Nanobody changes against the fluoride ion transporter CrcB

The target is the fluoride ion transporter CrcB from Triparma, possibly one domain of it.

Target sequence: MIPTALDIAALTVGASFGATTRHVISQHATKSQAFGALHIAKINIIGSLLLGTLAGVNKGATMLPPPAVVPSAVPKFSLIQSLPNPRLTLLLGVGFCGSLTTFSTFSLDMIKLLEAAEYTTCLRYFALNNVGGAAAAGIGYFGAMKLLKRYGAAIASKKV

Starting nanobody, numbered sequentially along the chain: QVQLVETGGGLVQAGGSLRLSCAASGNIFSISTAGWYRQAPGKQRELVAAIYGFDITDYADSVQGRFTISRDNAKNAVYLQMNSLTPEDTAVYFCNAGVLDDDDYFYPEPYWGQGTQVTVSS

Folding the sequences together gives this model.
Amino acid sequence: MIPTALDIAALTVGASFGATTRHVISQHATKSQAFGALHIAKINIIGSLLLGTLAGVNKGATMLPPPAVVPSAVPKFSLIQSLPNPRLTLLLGVGFCGSLTTFSTFSLDMIKLLEAAEYTTCLRYFALNNVGGAAAAGIGYFGAMKLLKRYGAAIASKKV
Amino acid sequence: QVQLVETGGGLVQAGGSLRLSCAASGNIFSISTAGWYRQAPGKQRELVAAIYGFDITDYADSVQGRFTISRDNAKNAVYLQMNSLTPEDTAVYFCNAGVLDDDDYFYPEPYWGQGTQVTVSS
Repeated sequence: MIPTALDIAALTVGASFGATTRHVISQHATKSQAFGALHIAKINIIGSLLLGTLAGVNKGATMLPPPAVVPSAVPKFSLIQSLPNPRLTLLLGVGFCGSLTTFSTFSLDMIKLLEAAEYTTCLRYFALNNVGGAAAAGIGYFGAMKLLKRYGAAIASKKV
Repeated sequence: QVQLVETGGGLVQAGGSLRLSCAASGNIFSISTAGWYRQAPGKQRELVAAIYGFDITDYADSVQGRFTISRDNAKNAVYLQMNSLTPEDTAVYFCNAGVLDDDDYFYPEPYWGQGTQVTVSS
């Protein structure tokens, strides 16, 4: 599918904020601490959590019935009913989270740590980015799905 | 590219049973929600049964207790078990499903099958 002008705009806005946020955080980390690599790991973990959560909410929202099928005894969540929203997903997911996180900076930081003979820090940095990122994405994704499953169970229990 | 294929229709005597199947072909990620609709001659298409996530199902009043919708996510297939059939159940049955074929966005696209004829003789 070829992206529309609105899709490109959403991506661009999200990417601009994501990249700018990472740059500002990196500037502060450089000024205050020699171990700037840790802030990149935190950014990658937070971005992975956010993207995982967005994916879980979008997946769960597609599995719910339309509002007309939801019994009146069960609260309706209007925000979930508007999801997935293609432009919001592009803005927040591919755009913001994609630009906030970075594999290239992580990779280069590992080479710099190896060059400086900081082997223990390099190993910790590798684990934080990869294990921490995957765990955060999983927590976000499955956490969102669990909450939507509980909501779905409430709908199912009240269906006549 | 993605196609929903209905099978299992045919001629059956009143009181009999049929099992309709709807399978998605092509490269798909998953099926999100699905349903069976039917259209008798001279009538509007009506929802017969729907299956959502989280064990949520919905049935038309006329088929409640006689029909059971289910799915097999491993096969990307949806089934309609039709029991205690009556001549009023005679119709073309259509499968409708939201199909995820792009996992970057999680946007199920709605697809319809071509329909399968169910005829219940008295």

Every rise, fall or lack of change described here is a computed estimate, as are the structures; none was measured.

The first mutant carried Y52F/Y105M/Y107P, one change in CDR2 and two in CDR3. Predicted affinity decreased, and the starting nanobody remained the working design. There, the binder's Y52 lay against the target's P65 and P66, and Y105 only grazed N58, P84 and T89. Y107 did more: it touched P84, N85 and P86 and hydrogen-bonded to T89 and to the backbone of N85. Proline cannot make those side-chain hydrogen bonds, which may have contributed. The mutant's own placement was too uncertain to show what replaced them.

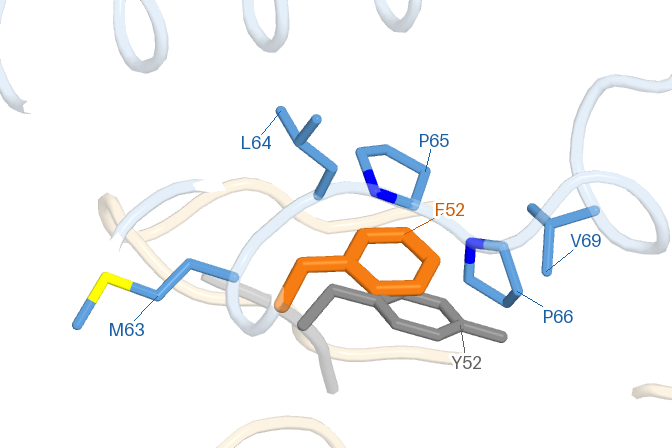
Close-up of Y52F with target residues M63, L64, P65, P66 and V69; the old side chain is gray, the new one orange and the target's residues blue. In every panel, a dashed line is a polar contact in that particular model; the discussion ignores those that don't recur across predictions.

Y52W/G53Q/F54L/I56Y changed four positions in CDR2. Predicted affinity decreased, and the working design stayed as it was. In it, G53 paired backbone to backbone with the target's M63, F54 filled a patch formed by M63, L64, L148, K149 and G152, and I56 rested on P65, G152, I155 and A156. Leucine is smaller than phenylalanine and has no ring, so F54L probably covered that patch less well. The four changes came together, though, and their separate effects cannot be told apart.

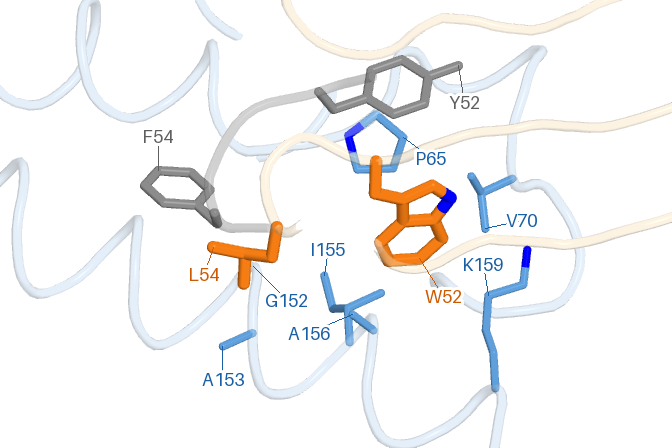
Close-up of F54L and Y52W with target residues P65, V70, G152, A153, I155, A156 and K159.

T33Y/Y52F/Y107P combined a CDR1 change with one in CDR2 and one in CDR3. Predicted affinity increased, and this mutant became the working design. T33 had touched M63; Y33 instead lay against the target's P66 and V69. F52 kept P65 and P66 and added V69, while P107 kept only P84 and lost both hydrogen bonds. The whole binder shifted: S32 now hydrogen-bonded to the backbone of T62, L100 reached T62 and F106 reached P86, while F54 lost G152 and I56 lost I155. A likely reason is the extra aromatic surface that Y33 laid on nonpolar residues. Y52F and Y107P had also been in the first mutant, so neither guarantees a gain.

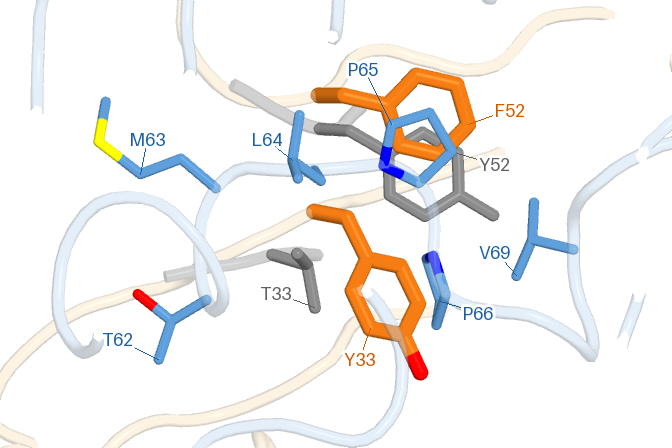
Close-up of Y52F and T33Y with target residues T62, M63, L64, P65, P66 and V69.

Y33R/F52K/L100Y put two positive charges in CDR1 and CDR2 and a tyrosine in CDR3. Predicted affinity decreased sharply, so the changes were dropped. Y33 and F52 had both been resting on P66 and V69, with F52 also on P65, and L100 had been against T62. Arginine and lysine probably suited this nonpolar surface poorly, since it offers their charges no partner. The model gave no dependable position for the mutant.

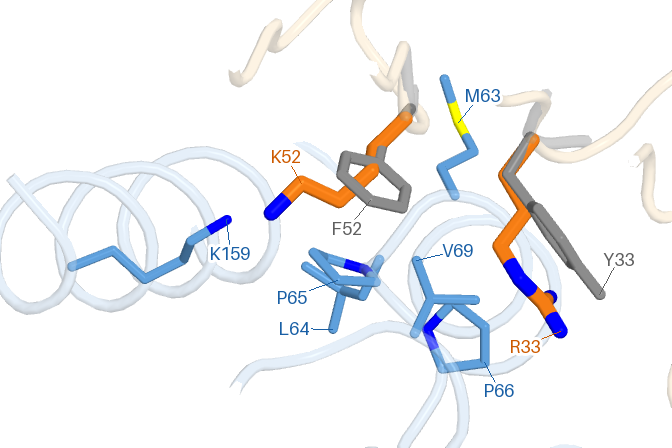
Close-up of F52K and Y33R, laid onto the earlier design's pose, with target residues M63, L64, P65, P66, V69 and K159.

F52I/F54E/I56V/D104E made three changes in CDR2 and one in CDR3. The result was a large decrease in predicted affinity, and the working design was kept. F54 had been lying against G60, M63, L64, L148 and K149, I56 against G152, and D104 against N58 and K59. Glutamate at 54 could in principle attract K149, but it probably gave up much of the nonpolar contact with M63, L64 and L148. How much each change cost is unknown.

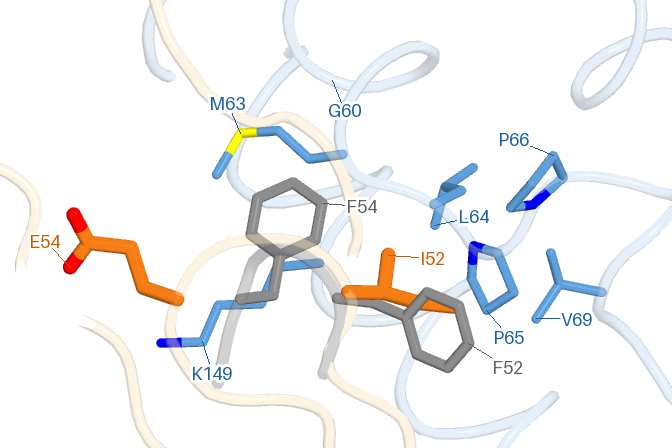
Close-up of F52I and F54E, laid onto the earlier design's pose, with target residues G60, M63, L64, P65, P66, V69 and K149.

F29S/S32G/D58N/Y105M spanned all three loops. Predicted affinity increased, and all four changes were carried forward. Some contacts were given up: F29 had only grazed K59, S32 lost its hydrogen bond to the backbone of T62, and D58 lost its salt bridge with the target's K159. In CDR3, Y105 had touched T89 and L90, and M105 touched both plus P86. D104, itself unchanged, gained a salt bridge with K59. Methionine's flexible, nonpolar side chain may suit this greasy patch, but the contacts do not show which change mattered most.

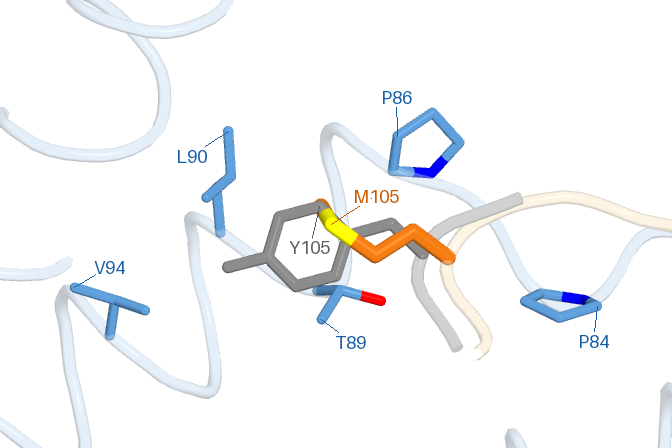
Close-up of Y105M with target residues P84, P86, T89, L90 and V94.

F52K/N58S/L100P changed two CDR2 positions and one in CDR3. Predicted affinity fell by a large margin, leaving the working design in place. F52 was by now resting on P65, P66, V69 and V70, N58 merely brushed V70, and L100 touched T62. The likeliest burden was again a lysine charge set among prolines and valines, although L100P may have added to it. No trustworthy arrangement of the mutant emerged.

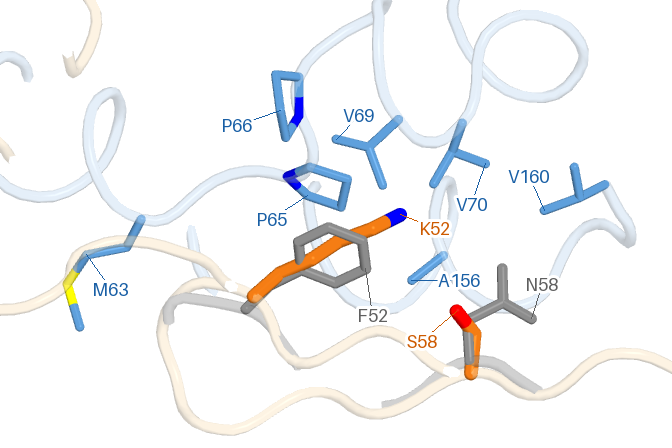
Close-up of F52K and N58S, laid onto the earlier design's pose, with target residues M63, P65, P66, V69, V70, A156 and V160.

A50S/F52P/I56V/D104E altered three CDR2 residues and one CDR3 residue. Predicted affinity dropped heavily, and none of the changes was kept. A50 had made only slight contact with V69, whereas F52 covered P65, P66, V69 and V70, I56 met G152, and D104 held its salt bridge with K59. Proline has no aromatic ring, so F52P probably lost part of that cover. D104E kept the negative charge on a longer side chain, and its own effect cannot be separated out.

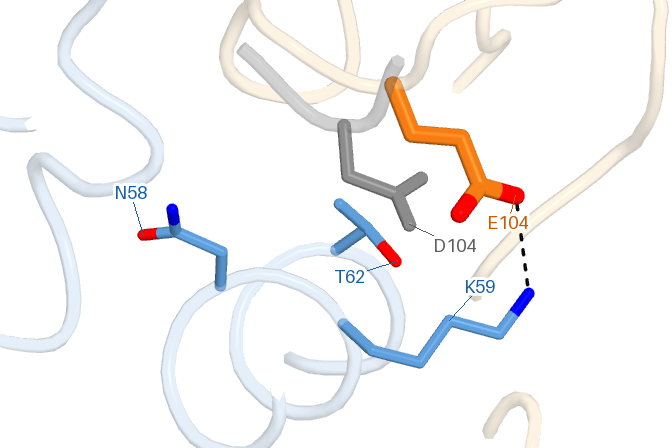
Close-up of D104E with target residues N58, K59 and T62.

S30E/G98L/P108G touched CDR1 once and CDR3 twice. Here too predicted affinity decreased strongly, and the working design went unchanged. The old contacts do not explain this: S30 and G98 had no steady contact with the target, and P108 only skimmed T62. Swapping proline for glycine generally makes a loop more flexible, which may have played a part, but that is a guess.

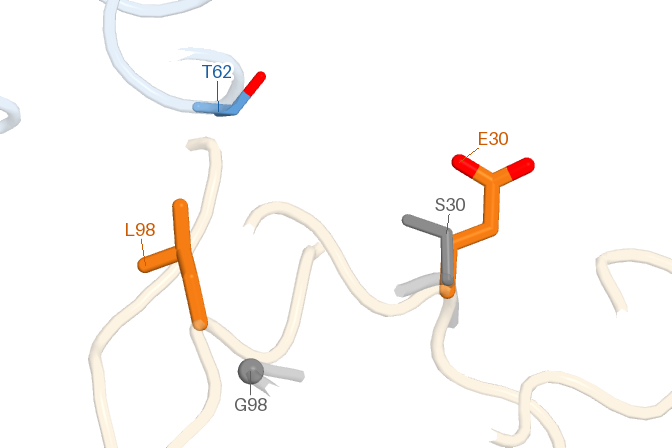
Close-up of G98L and S30E with target residue T62.

G32V/G53I/F54L/F106Y changed one residue in CDR1, two in CDR2 and one in CDR3. Predicted affinity decreased greatly, so the mutant was set aside. G53 had been pairing through its backbone with M63, F54 had been lying against M63, L148 and K149, and F106 had been touching P86; G32 was barely in contact with T62. The bulkier isoleucine may have disturbed the close backbone pairing at 53, while F54L again offered a smaller, ringless side chain.

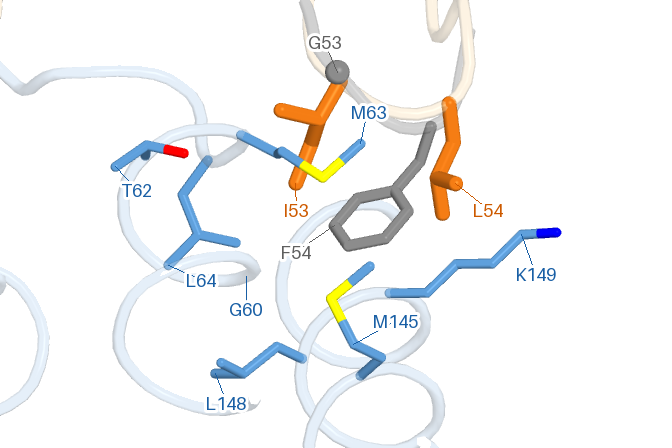
Close-up of F54L and G53I, laid onto the earlier design's pose, with target residues G60, T62, M63, L64, M145, L148 and K149.

Y33R/F52Y/I56T/M105V again reached all three loops. The predicted affinity decreased by a wide margin, and the working design held. Y33 had been on P66 and V69, F52 on P65, P66, V69 and V70, I56 on G152, and M105 on P86, T89 and L90. Each change made its position more polar, charged or smaller where the target is mostly nonpolar, a plausible shared cause. The result does not rank the four.

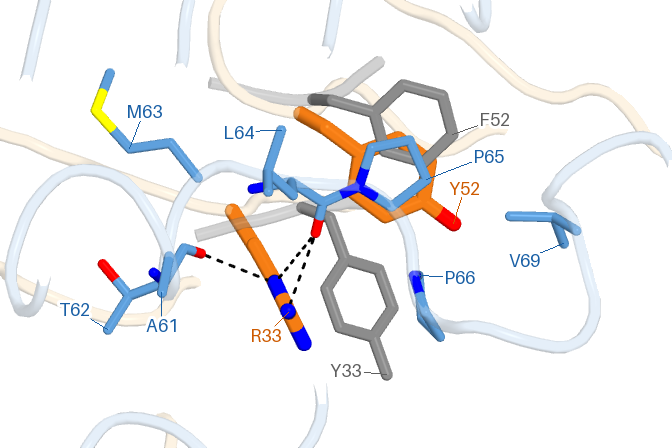
Close-up of F52Y and Y33R with target residues A61, T62, M63, L64, P65, P66 and V69.

Y33I/A50V/D104N made one change in each loop. Predicted affinity decreased by a large amount, and the working design was retained. Isoleucine kept position 33 nonpolar but removed the ring that had rested on P66 and V69. Asparagine removed the negative charge that D104 had paired with K59, perhaps the clearest loss. A50 had only brushed V69, so its part is harder to judge.

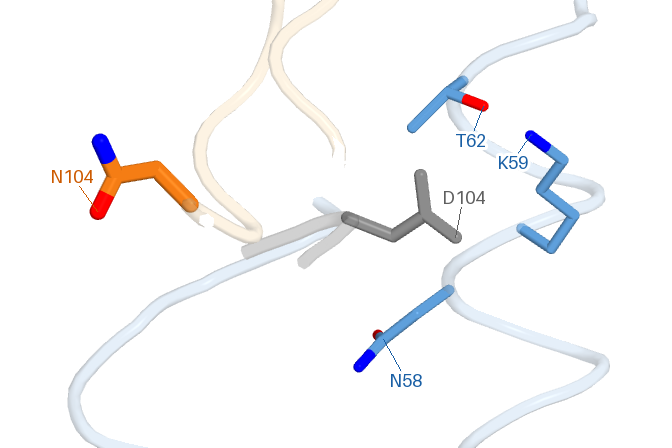
Close-up of D104N, laid onto the earlier design's pose, with target residues N58, K59 and T62.

Y33R/F52L/M105G replaced three of the larger contact residues, one per loop. Predicted affinity decreased severely, and the changes were discarded. Y33 and F52 had covered the P65, P66, V69 and V70 surface, and M105 had reached P86, T89 and L90. Glycine has no side chain with which to reach that second patch, so lost contact there probably contributed, alongside an unpaired charge at 33.

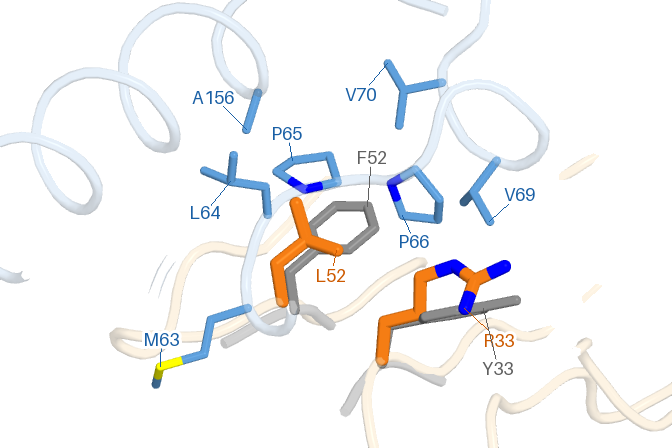
Close-up of F52L and Y33R, laid onto the earlier design's pose, with target residues M63, L64, P65, P66, V69, V70 and A156.

G98L/L100D/D101P/P108G changed four positions in CDR3. Predicted affinity increased, and this mutant became the working design. L98 now rested on T62, the spot L100 had occupied, and D100 formed a salt bridge with K59. G108 hydrogen-bonded to T62 through its own backbone, while P101, like D101 before it, had no steady contact. The binder shifted again: Y33 paired backbone to backbone with T62 and gained L64 and P65 but lost V69, and F52 lost P66 and V69. The new pairing of opposite charges, D100 with K59, is a reasonable partial explanation. G98L and P108G had both been in the S30E mutant, so their effect seems to depend on their companions.

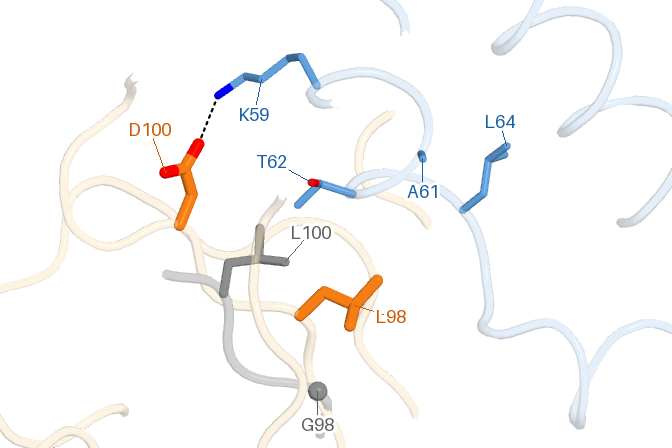
Close-up of L100D and G98L with target residues K59, A61, T62 and L64.

F52L/L98R/M105Y/G108P changed one CDR2 position and three in CDR3. Predicted affinity decreased, and the working design stood. R98 gained hydrogen bonds to the backbones of A61, L64 and L83 and touched T62 and P66. Against that, L52 kept P65 and G152 but lost I155 and A156, and Y105 lost everything M105 had held: L51, A55, T89, V94 and a backbone hydrogen bond to N58. P108 lost the backbone hydrogen bond to T62, and D103 lost its salt bridge with K59. The new hydrogen bonds probably did not make up for these losses.

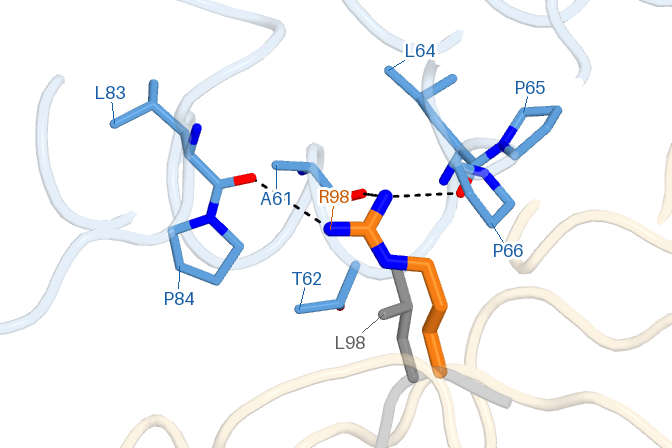
Close-up of L98R with target residues A61, T62, L64, P65, P66, L83 and P84.

The best design overall was therefore the one completed by G98L/L100D/D101P/P108G. Its predicted affinity was far higher than the starting nanobody's, though its modelled interface is only moderately certain.

Final sequence: QVQLVETGGGLVQAGGSLRLSCAASGNISSIGYAGWYRQAPGKQRELVAAIFGFDITNYADSVQGRFTISRDNAKNAVYLQMNSLTPEDTAVYFCNALVDPDDDMFPGEPYWGQGTQVTVSS

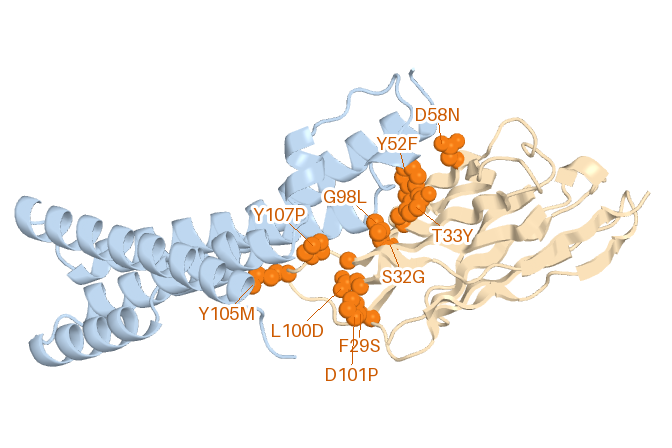
The whole final complex, with the target in pale blue, the binder in pale orange and the side chains that differ from the start as orange spheres.

For this target, the predictions favor a binder that covers a nonpolar surface with aromatic and aliphatic side chains and places acids near K59. Y33 and F52 carry much of the first task, around P65 and P66. Arginine or isoleucine at 33, and lysine, proline, isoleucine, leucine, tryptophan or a return to tyrosine at 52, appeared only in mutants that fell. F54 is best left as phenylalanine beside M63, L64, L148 and K149, and I56 as isoleucine beside A153 and A156. G53 pairs with M63 through its backbone, and neither glutamine nor isoleucine was favored there.

In CDR3, methionine at 105 and phenylalanine at 106 suit the area around A55, P86, T89 and L90. Valine, glycine and tyrosine at 105 all came with losses, though methionine was also in the first mutant, which fell. D100 and D103 both pair with K59 in the final model. D104 was better left alone, since both glutamate and asparagine came with losses, so charge may not be the whole story. L98 and G108 help at T62 only in the right company.

The main things to avoid are unpaired positive charges on the proline and valine surface, and smaller side chains where F54 and M105 sit. Nearly all these changes were made in groups, so each lesson about a single position remains tentative.